Scientist: An arginine stands out on the target, a positive charge at the rim of a largely hydrophobic site. The target is the chemotaxis protein CheY from Pseudomonadota: MSAGPHCSMLLVEDDPVDLDLILRALAPHIESDGIGIARDGEQVLAWVEHWEHGTHPPPQLILLDLKLPGIGGLEVLRRLRGSEPGRLIPVVVLTSSDEPRDIQAAYDLGANSYIVKPINYERFLEGLHQINRYWCRTNRPPS

The starting design is a helical minibinder: DEFEEAKEDFEEAIDEFVEEAEEEGEVDEEEVKEIADDAKKDVDEADKLKKKLLSSGKVSDEVVDALMMVVLALPFSRFLEKRRRFRNR

The predicted pose of the binder on its target:
Amino acid sequence: MSAGPHCSMLLVEDDPVDLDLILRALAPHIESDGIGIARDGEQVLAWVEHWEHGTHPPPQLILLDLKLPGIGGLEVLRRLRGSEPGRLIPVVVLTSSDEPRDIQAAYDLGANSYIVKPINYERFLEGLHQINRYWCRTNRPPS
Amino acid sequence: DEFEEAKEDFEEAIDEFVEEAEEEGEVDEEEVKEIADDAKKDVDEADKLKKKLLSSGKVSDEVVDALMMVVLALPFSRFLEKRRRFRNR
Repeated sequence: MSAGPHCSMLLVEDDPVDLDLILRALAPHIESDGIGIARDGEQVLAWVEHWEHGTHPPPQLILLDLKLPGIGGLEVLRRLRGSEPGRLIPVVVLTSSDEPRDIQAAYDLGANSYIVKPINYERFLEGLHQINRYWCRTNRPPS
Repeated sequence: DEFEEAKEDFEEAIDEFVEEAEEEGEVDEEEVKEIADDAKKDVDEADKLKKKLLSSGKVSDEVVDALMMVVLALPFSRFLEKRRRFRNR
């Protein structure tokens, strides 16, 4: 576990390239030790156990990919919402699935938002990298 | 704030795309409108998510700001790619 004294976000993502890019996008705003990482559904359930036993505080938000090895993301969401600590945490789905069935199921299970990743992840990663460079050069925050 | 500045820049980029295409004269107006409308819808959805998370009282401004950069960057990269392909014809 990489979380420090507080856990701001739990990032649930199997793909190391996507994970690296998401972490780089978050870095200007959140210390990396405030971001928990789960690479499969069983790791998410292990985090839930820690929250339930009070050995680790729950995050403020969960960013969830539905395409996970082993237990799929919709099942993870169902189990999150069935747990006491996971019932209240905002969940934003970020996944490659654009199937209407998956979108509806996610909202039915209590997702707070559903965001579809591009189909061509290599193109997406190039574009995301260009966006980060653009925003860093043109929109430096005054604080 | 950083999200609002990025949103305004994205919206300006969309408007500039539409203006450039209208000035060129030999453009598929339906395709230009589709690209612009899709991008504006994505910006609108990002804005709605930000408002929802802030109003919940459960997520700090720091976490919201960080998430919104990821959420906005995805549609922005898609728009920039579509614009690049359109211009390269």

Colleague: That arginine is R123. The binder's third helix passes it and lies along the target's nonpolar helix and strand residues. All structures and binding effects here are model predictions, so experiments might disagree.

Scientist: Each trial edits the best binder so far, the parent. What does A6→F + V59→Y + V63→E do?

Colleague: It scores far below the parent. No reliable pose emerges, so the cause is uncertain. Binder V63 normally rests against target S8, and a charge may fit poorly there.

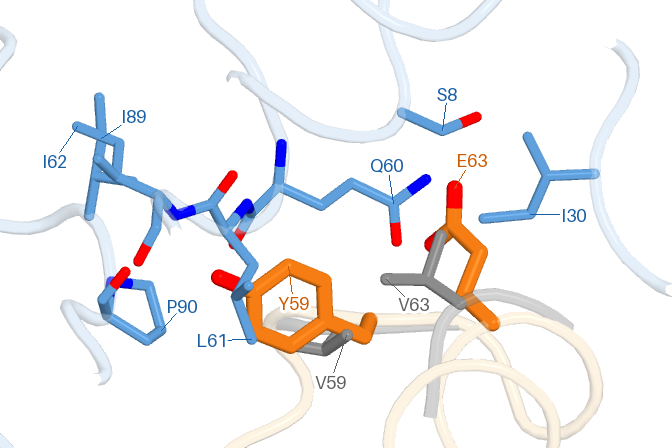
V59→Y + V63→E, overlaid on the parent's pose, with old side chains gray, new ones orange and target residues, including S8, Q60 and P90, blue. Here and below, any dashes link polar atoms that lie close in one sampled model; some don't hold up in repeat predictions, and the text doesn't count them.

Scientist: And E62→T + A66→M + R85→A?

Colleague: This is predicted to destabilize the complex, again without a dependable pose. In the parent's third helix, E62 meets target H29 and A66 nestles among target L26, H29 and I30, where methionine may lack room.

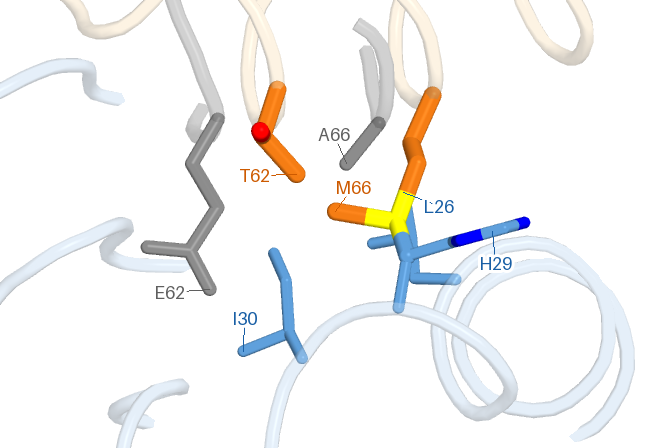
A66→M + E62→T beside target L26, H29 and I30.

Scientist: What about A66→P + A73→M?

Colleague: The pair scores far below the parent, and its placement is uncertain. Proline could disrupt the binding helix, while methionine could crowd target L128, which binder A73 touches.

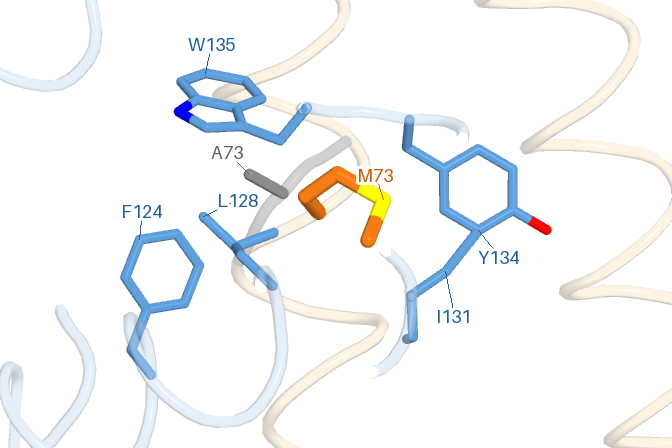
A73→M near target F124, L128 and I131.

Scientist: How does D65→E + L74→F + F76→Y + R84→D fare?

Colleague: It scores above the parent and replaces it. Binder L74 reaches target P118 and F124, and phenylalanine's broad ring adds L94, I115 and K117. Y76 keeps target I131 and adds Q130, while position 65 still only grazes target H29. D84 turns a like-charge encounter with target R123 into a salt bridge, though binder E81 loses its own. Fuller packing and matched charge may both help.

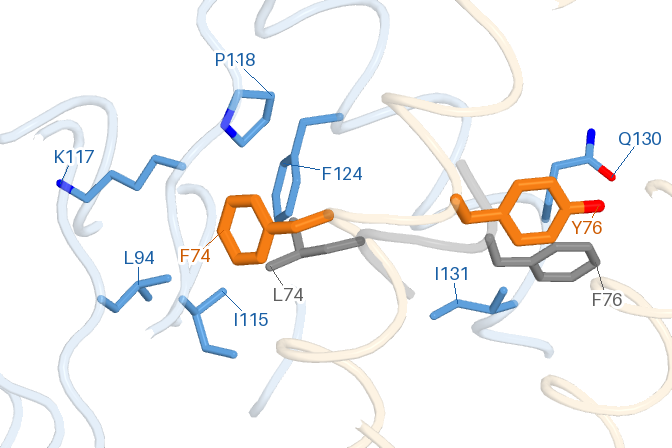
L74→F + F76→Y among target L94, I115, F124, Q130 and I131.

Scientist: From there, A66→M + L72→F + D84→L?

Colleague: Together they are predicted to destabilize the complex. Leucine cannot keep the salt bridge to target R123. Despite their size, M66 loses target I30 and F72 loosens contact with target I131. Binder M69 gains target W135, apparently too little to compensate.

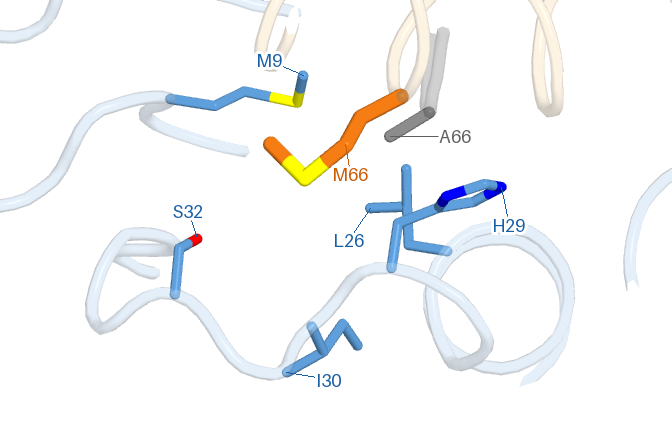
A66→M near target L26, H29 and I30.

Scientist: What happens with E62→D + Y76→M + S77→Y?

Colleague: That scores below the parent. Without the ring, M76 loses target Q130 and only brushes I131, a plausible cost. Y77 meets target R123 as serine does, and position 62 stays marginal. Binder D9 also loses a salt bridge to target R133.

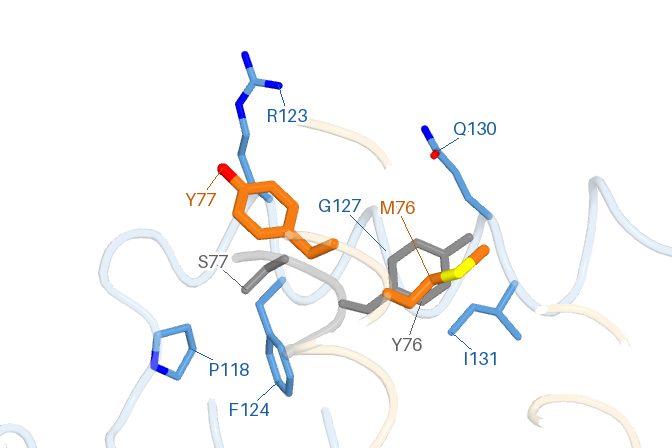
S77→Y + Y76→M beside target R123, Q130 and I131.

Scientist: And A6→L + L49→Y + E65→R + S77→Y?

Colleague: The variant scores below the parent. Yet L6 adds target W135, Y49 adds target V92 and N112, and Y77 trades target R123 for F124, I131 and a backbone hydrogen bond to G127. R65 remains peripheral. Binder A73 loses target F124 and L128, and Y76 loses target Q130, so the added bulk may prop the helix away.

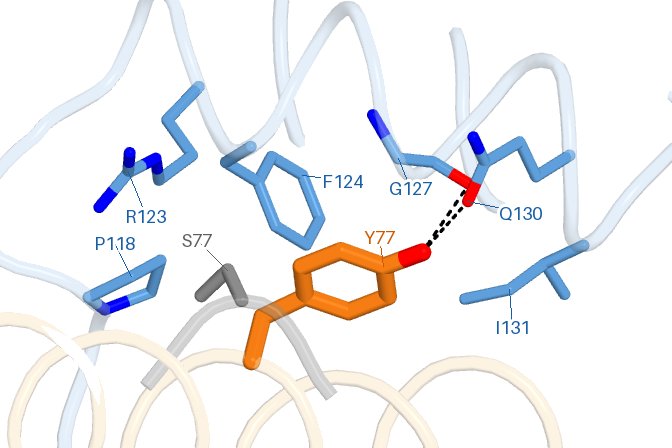
S77→Y near target R123, F124, G127 and I131.

Scientist: What comes of K58→R + P75→R + S77→G?

Colleague: The set is predicted to stabilize the complex and becomes the parent. R58, in a binder loop, moves from grazing target Q60 to hydrogen bonding with the backbone of L88. Where proline has no lasting contact, R75 lies against target I115 and bonds to the backbone of Y114. G77 gives up firm contact with target R123, and F74 gains target I22. Removing a proline and trimming a side chain may let the helix settle closer.

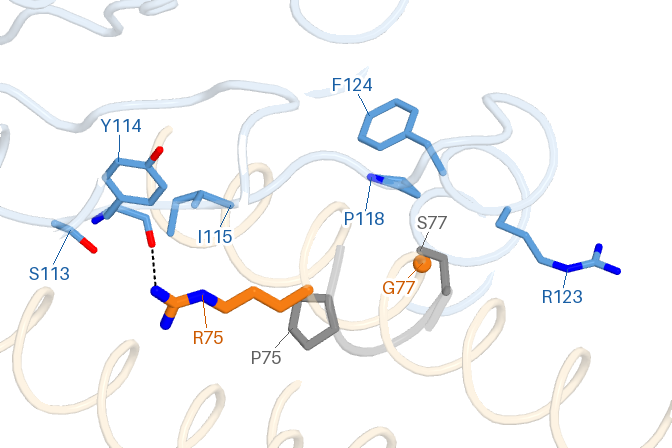
S77→G + P75→R near target Y114, I115, R123 and F124.

Scientist: How about L72→Y + R75→S + L80→P + E81→L?

Colleague: A large destabilization is predicted. Y72 keeps target I131, but S75 loses arginine's contacts, and L81 loses glutamate's hydrogen bonds to the backbone of target I119 and N120. P80 gives up leucine's packing against target R123 and E126 and may distort the helix.

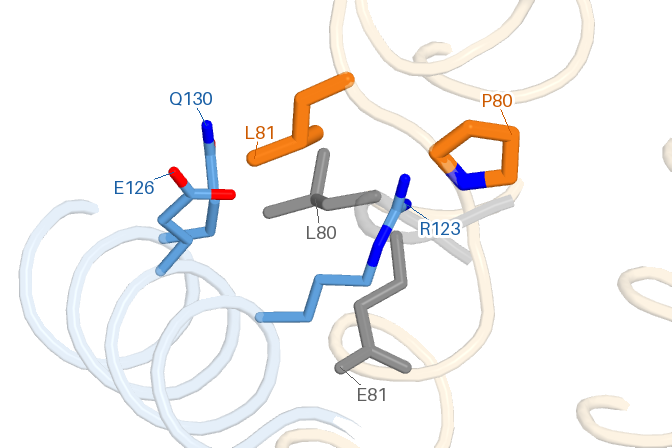
E81→L + L80→P near target R123, E126 and Q130, with the old binder overlaid on the new pose.

Scientist: And A6→Q + R78→K + D84→Y?

Colleague: It scores below the parent. Q6, in the first helix, adds target W135, but two salt bridges disappear. K78 loses arginine's pairing with target D98 and its contact with V116, and Y84 touches target R123 without offering an opposite charge.

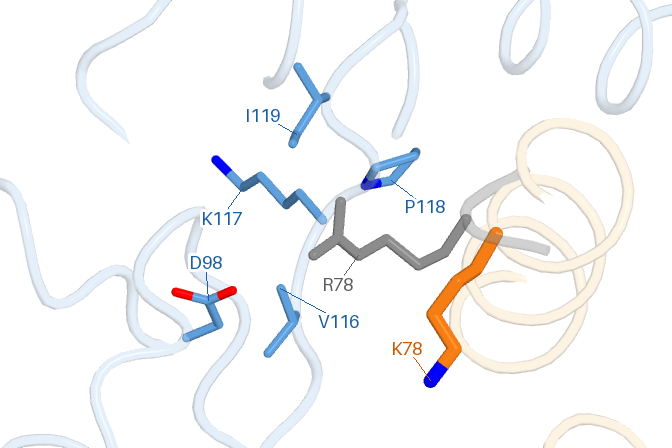
R78→K near target D98, V116 and P118.

Scientist: What does F74→L + R75→L + E81→K do?

Colleague: The complex is predicted to be less stable. L74 loses target I22, I115 and K117, and L75 makes no lasting contact. K81 forfeits the backbone hydrogen bonds and puts positive charge against target R123. Any of these could contribute.

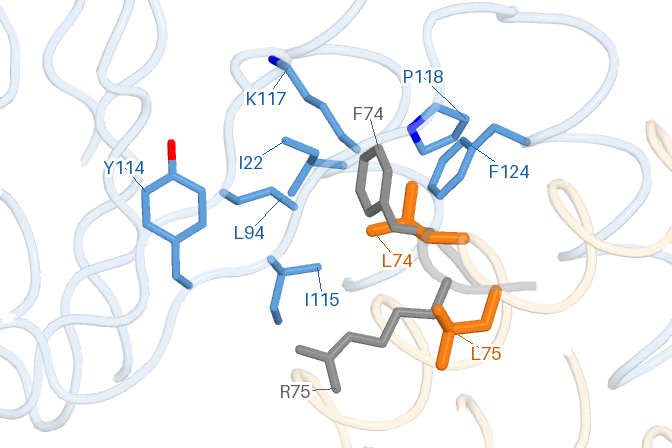
F74→L + R75→L near target I22, Y114, I115 and K117.

Scientist: What about E62→F + L80→Y + D84→W?

Colleague: These score far below the parent. F62 shifts from target H29 to I30, and Y80 gains a hydrogen bond to target E126. But W84 removes the salt bridge to target R123, while binder A6 and L72 lose target I131 and Y76 loses target Q130. The large rings may displace the binder.

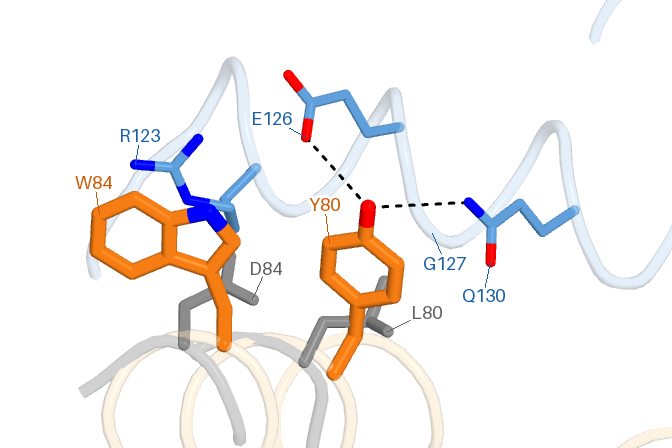
L80→Y + D84→W beside target R123, E126 and G127.

Scientist: And L67→A + V70→L?

Colleague: This pair scores above the parent and is carried forward. A67 keeps target L61 but releases L63 and V92. One helical turn along, valine touches target A25 and L26, whereas leucine reaches target I22, L26, L63 and L94. Shrinking one side chain may let its neighbor sink deeper into this hydrophobic patch.

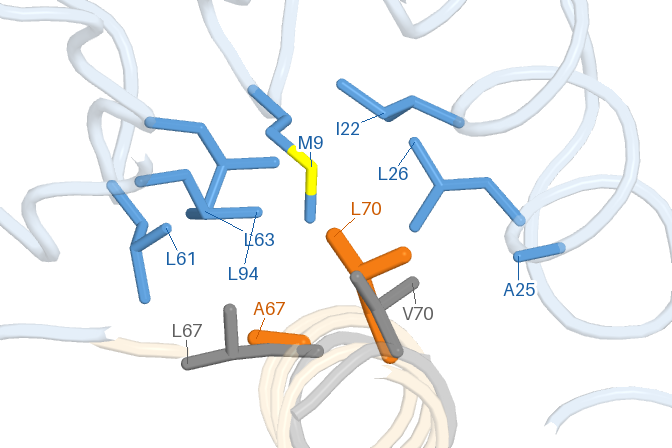
V70→L + L67→A among target I22, L26, L61, L63 and L94.

Scientist: How does V32→I + Y76→A + E81→K turn out?

Colleague: It is predicted to destabilize the complex greatly. Binder position 32 stays off the interface. A76 touches target G127 and I131 but loses Q130, and K81 again gives up the backbone bonds to target I119 and N120 while facing R123. Lost ring surface and mismatched charge are the likely costs.

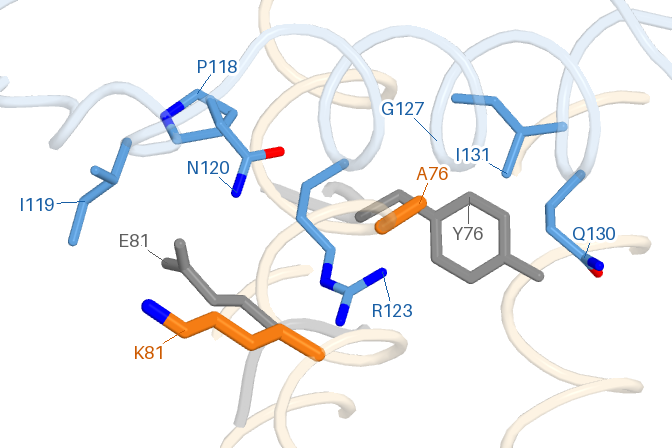
E81→K + Y76→A near target I119, N120, R123, Q130 and I131.

Scientist: What about E8→K + E30→D + R83→A?

Colleague: The variant scores above the parent and takes its place. The contacts don't explain why: binder positions 8 and 30 have no persistent target contact before or after, and A83 merely drops a faint one with target E126.

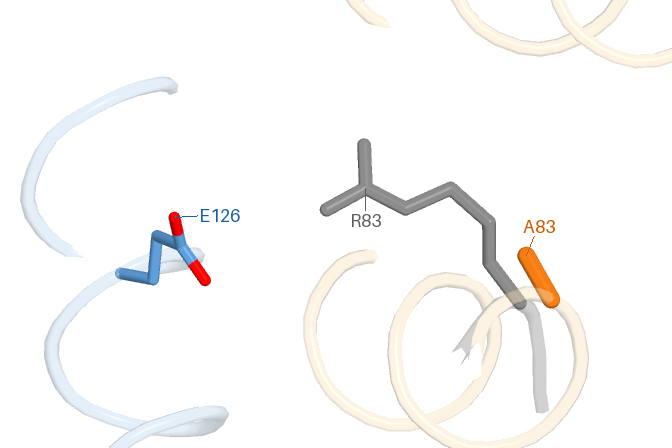
R83→A near target E126.

Scientist: And D9→L + E62→D + L70→I + Y76→F?

Colleague: That scores below the parent. I70 trades target I22 for A25, much like the earlier valine, suggesting that branching near the backbone limits reach. D62 loses target I30, L9 swaps a faint contact with target R133 for one with Q130, and F76 keeps tyrosine's partners.

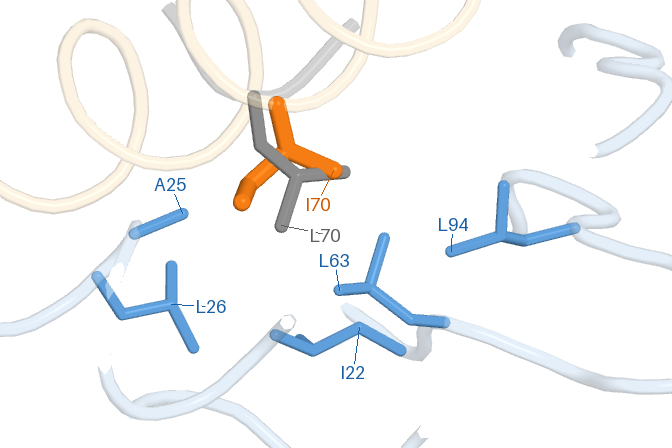
L70→I among target I22, A25, L26, L63 and L94.

Scientist: Which design is best overall?

Colleague: The one produced by E8→K + E30→D + R83→A, which inherits the other three accepted sets. It scores far above the start, with a confidently predicted interface: DEFEEAKKDFEEAIDEFVEEAEEEGEVDEDEVKEIADDAKKDVDEADKLKKKLLSSGRVSDEVVEAAMMLVLAFRYGRFLEKADRFRNR

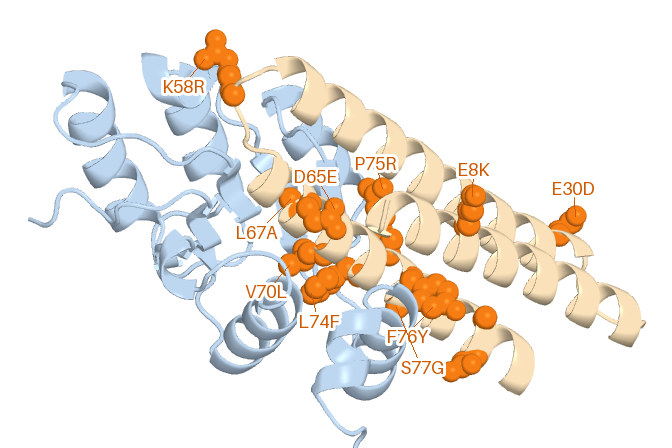
The final complex, with the target pale blue, the binder pale orange and side chains that differ from the start as orange spheres.

Scientist: So what does this target want from a binder?

Colleague: The predictions favor a hydrophobic core on the binder's third helix, though grouped edits leave individual credit uncertain. That means leucine at 70 against target I22 and L26, phenylalanine at 74 among target L94, I115, P118 and F124, and tyrosine at 76 over target Q130 and I131. Small residues at binder 66, 67, 73 and 77 seem to allow a close fit.

Around that core, they favor binder arginines at 58 and 75 bonding to the backbone of target L88 and Y114, and another at 78 beside target V116. Binder glutamate 81 bonds to the backbone of target I119 and N120, and aspartate 84 pairs with target R123. They disfavor proline in the binding helix, extra bulk at its tight spots, and neutral or positive replacements for those two acids.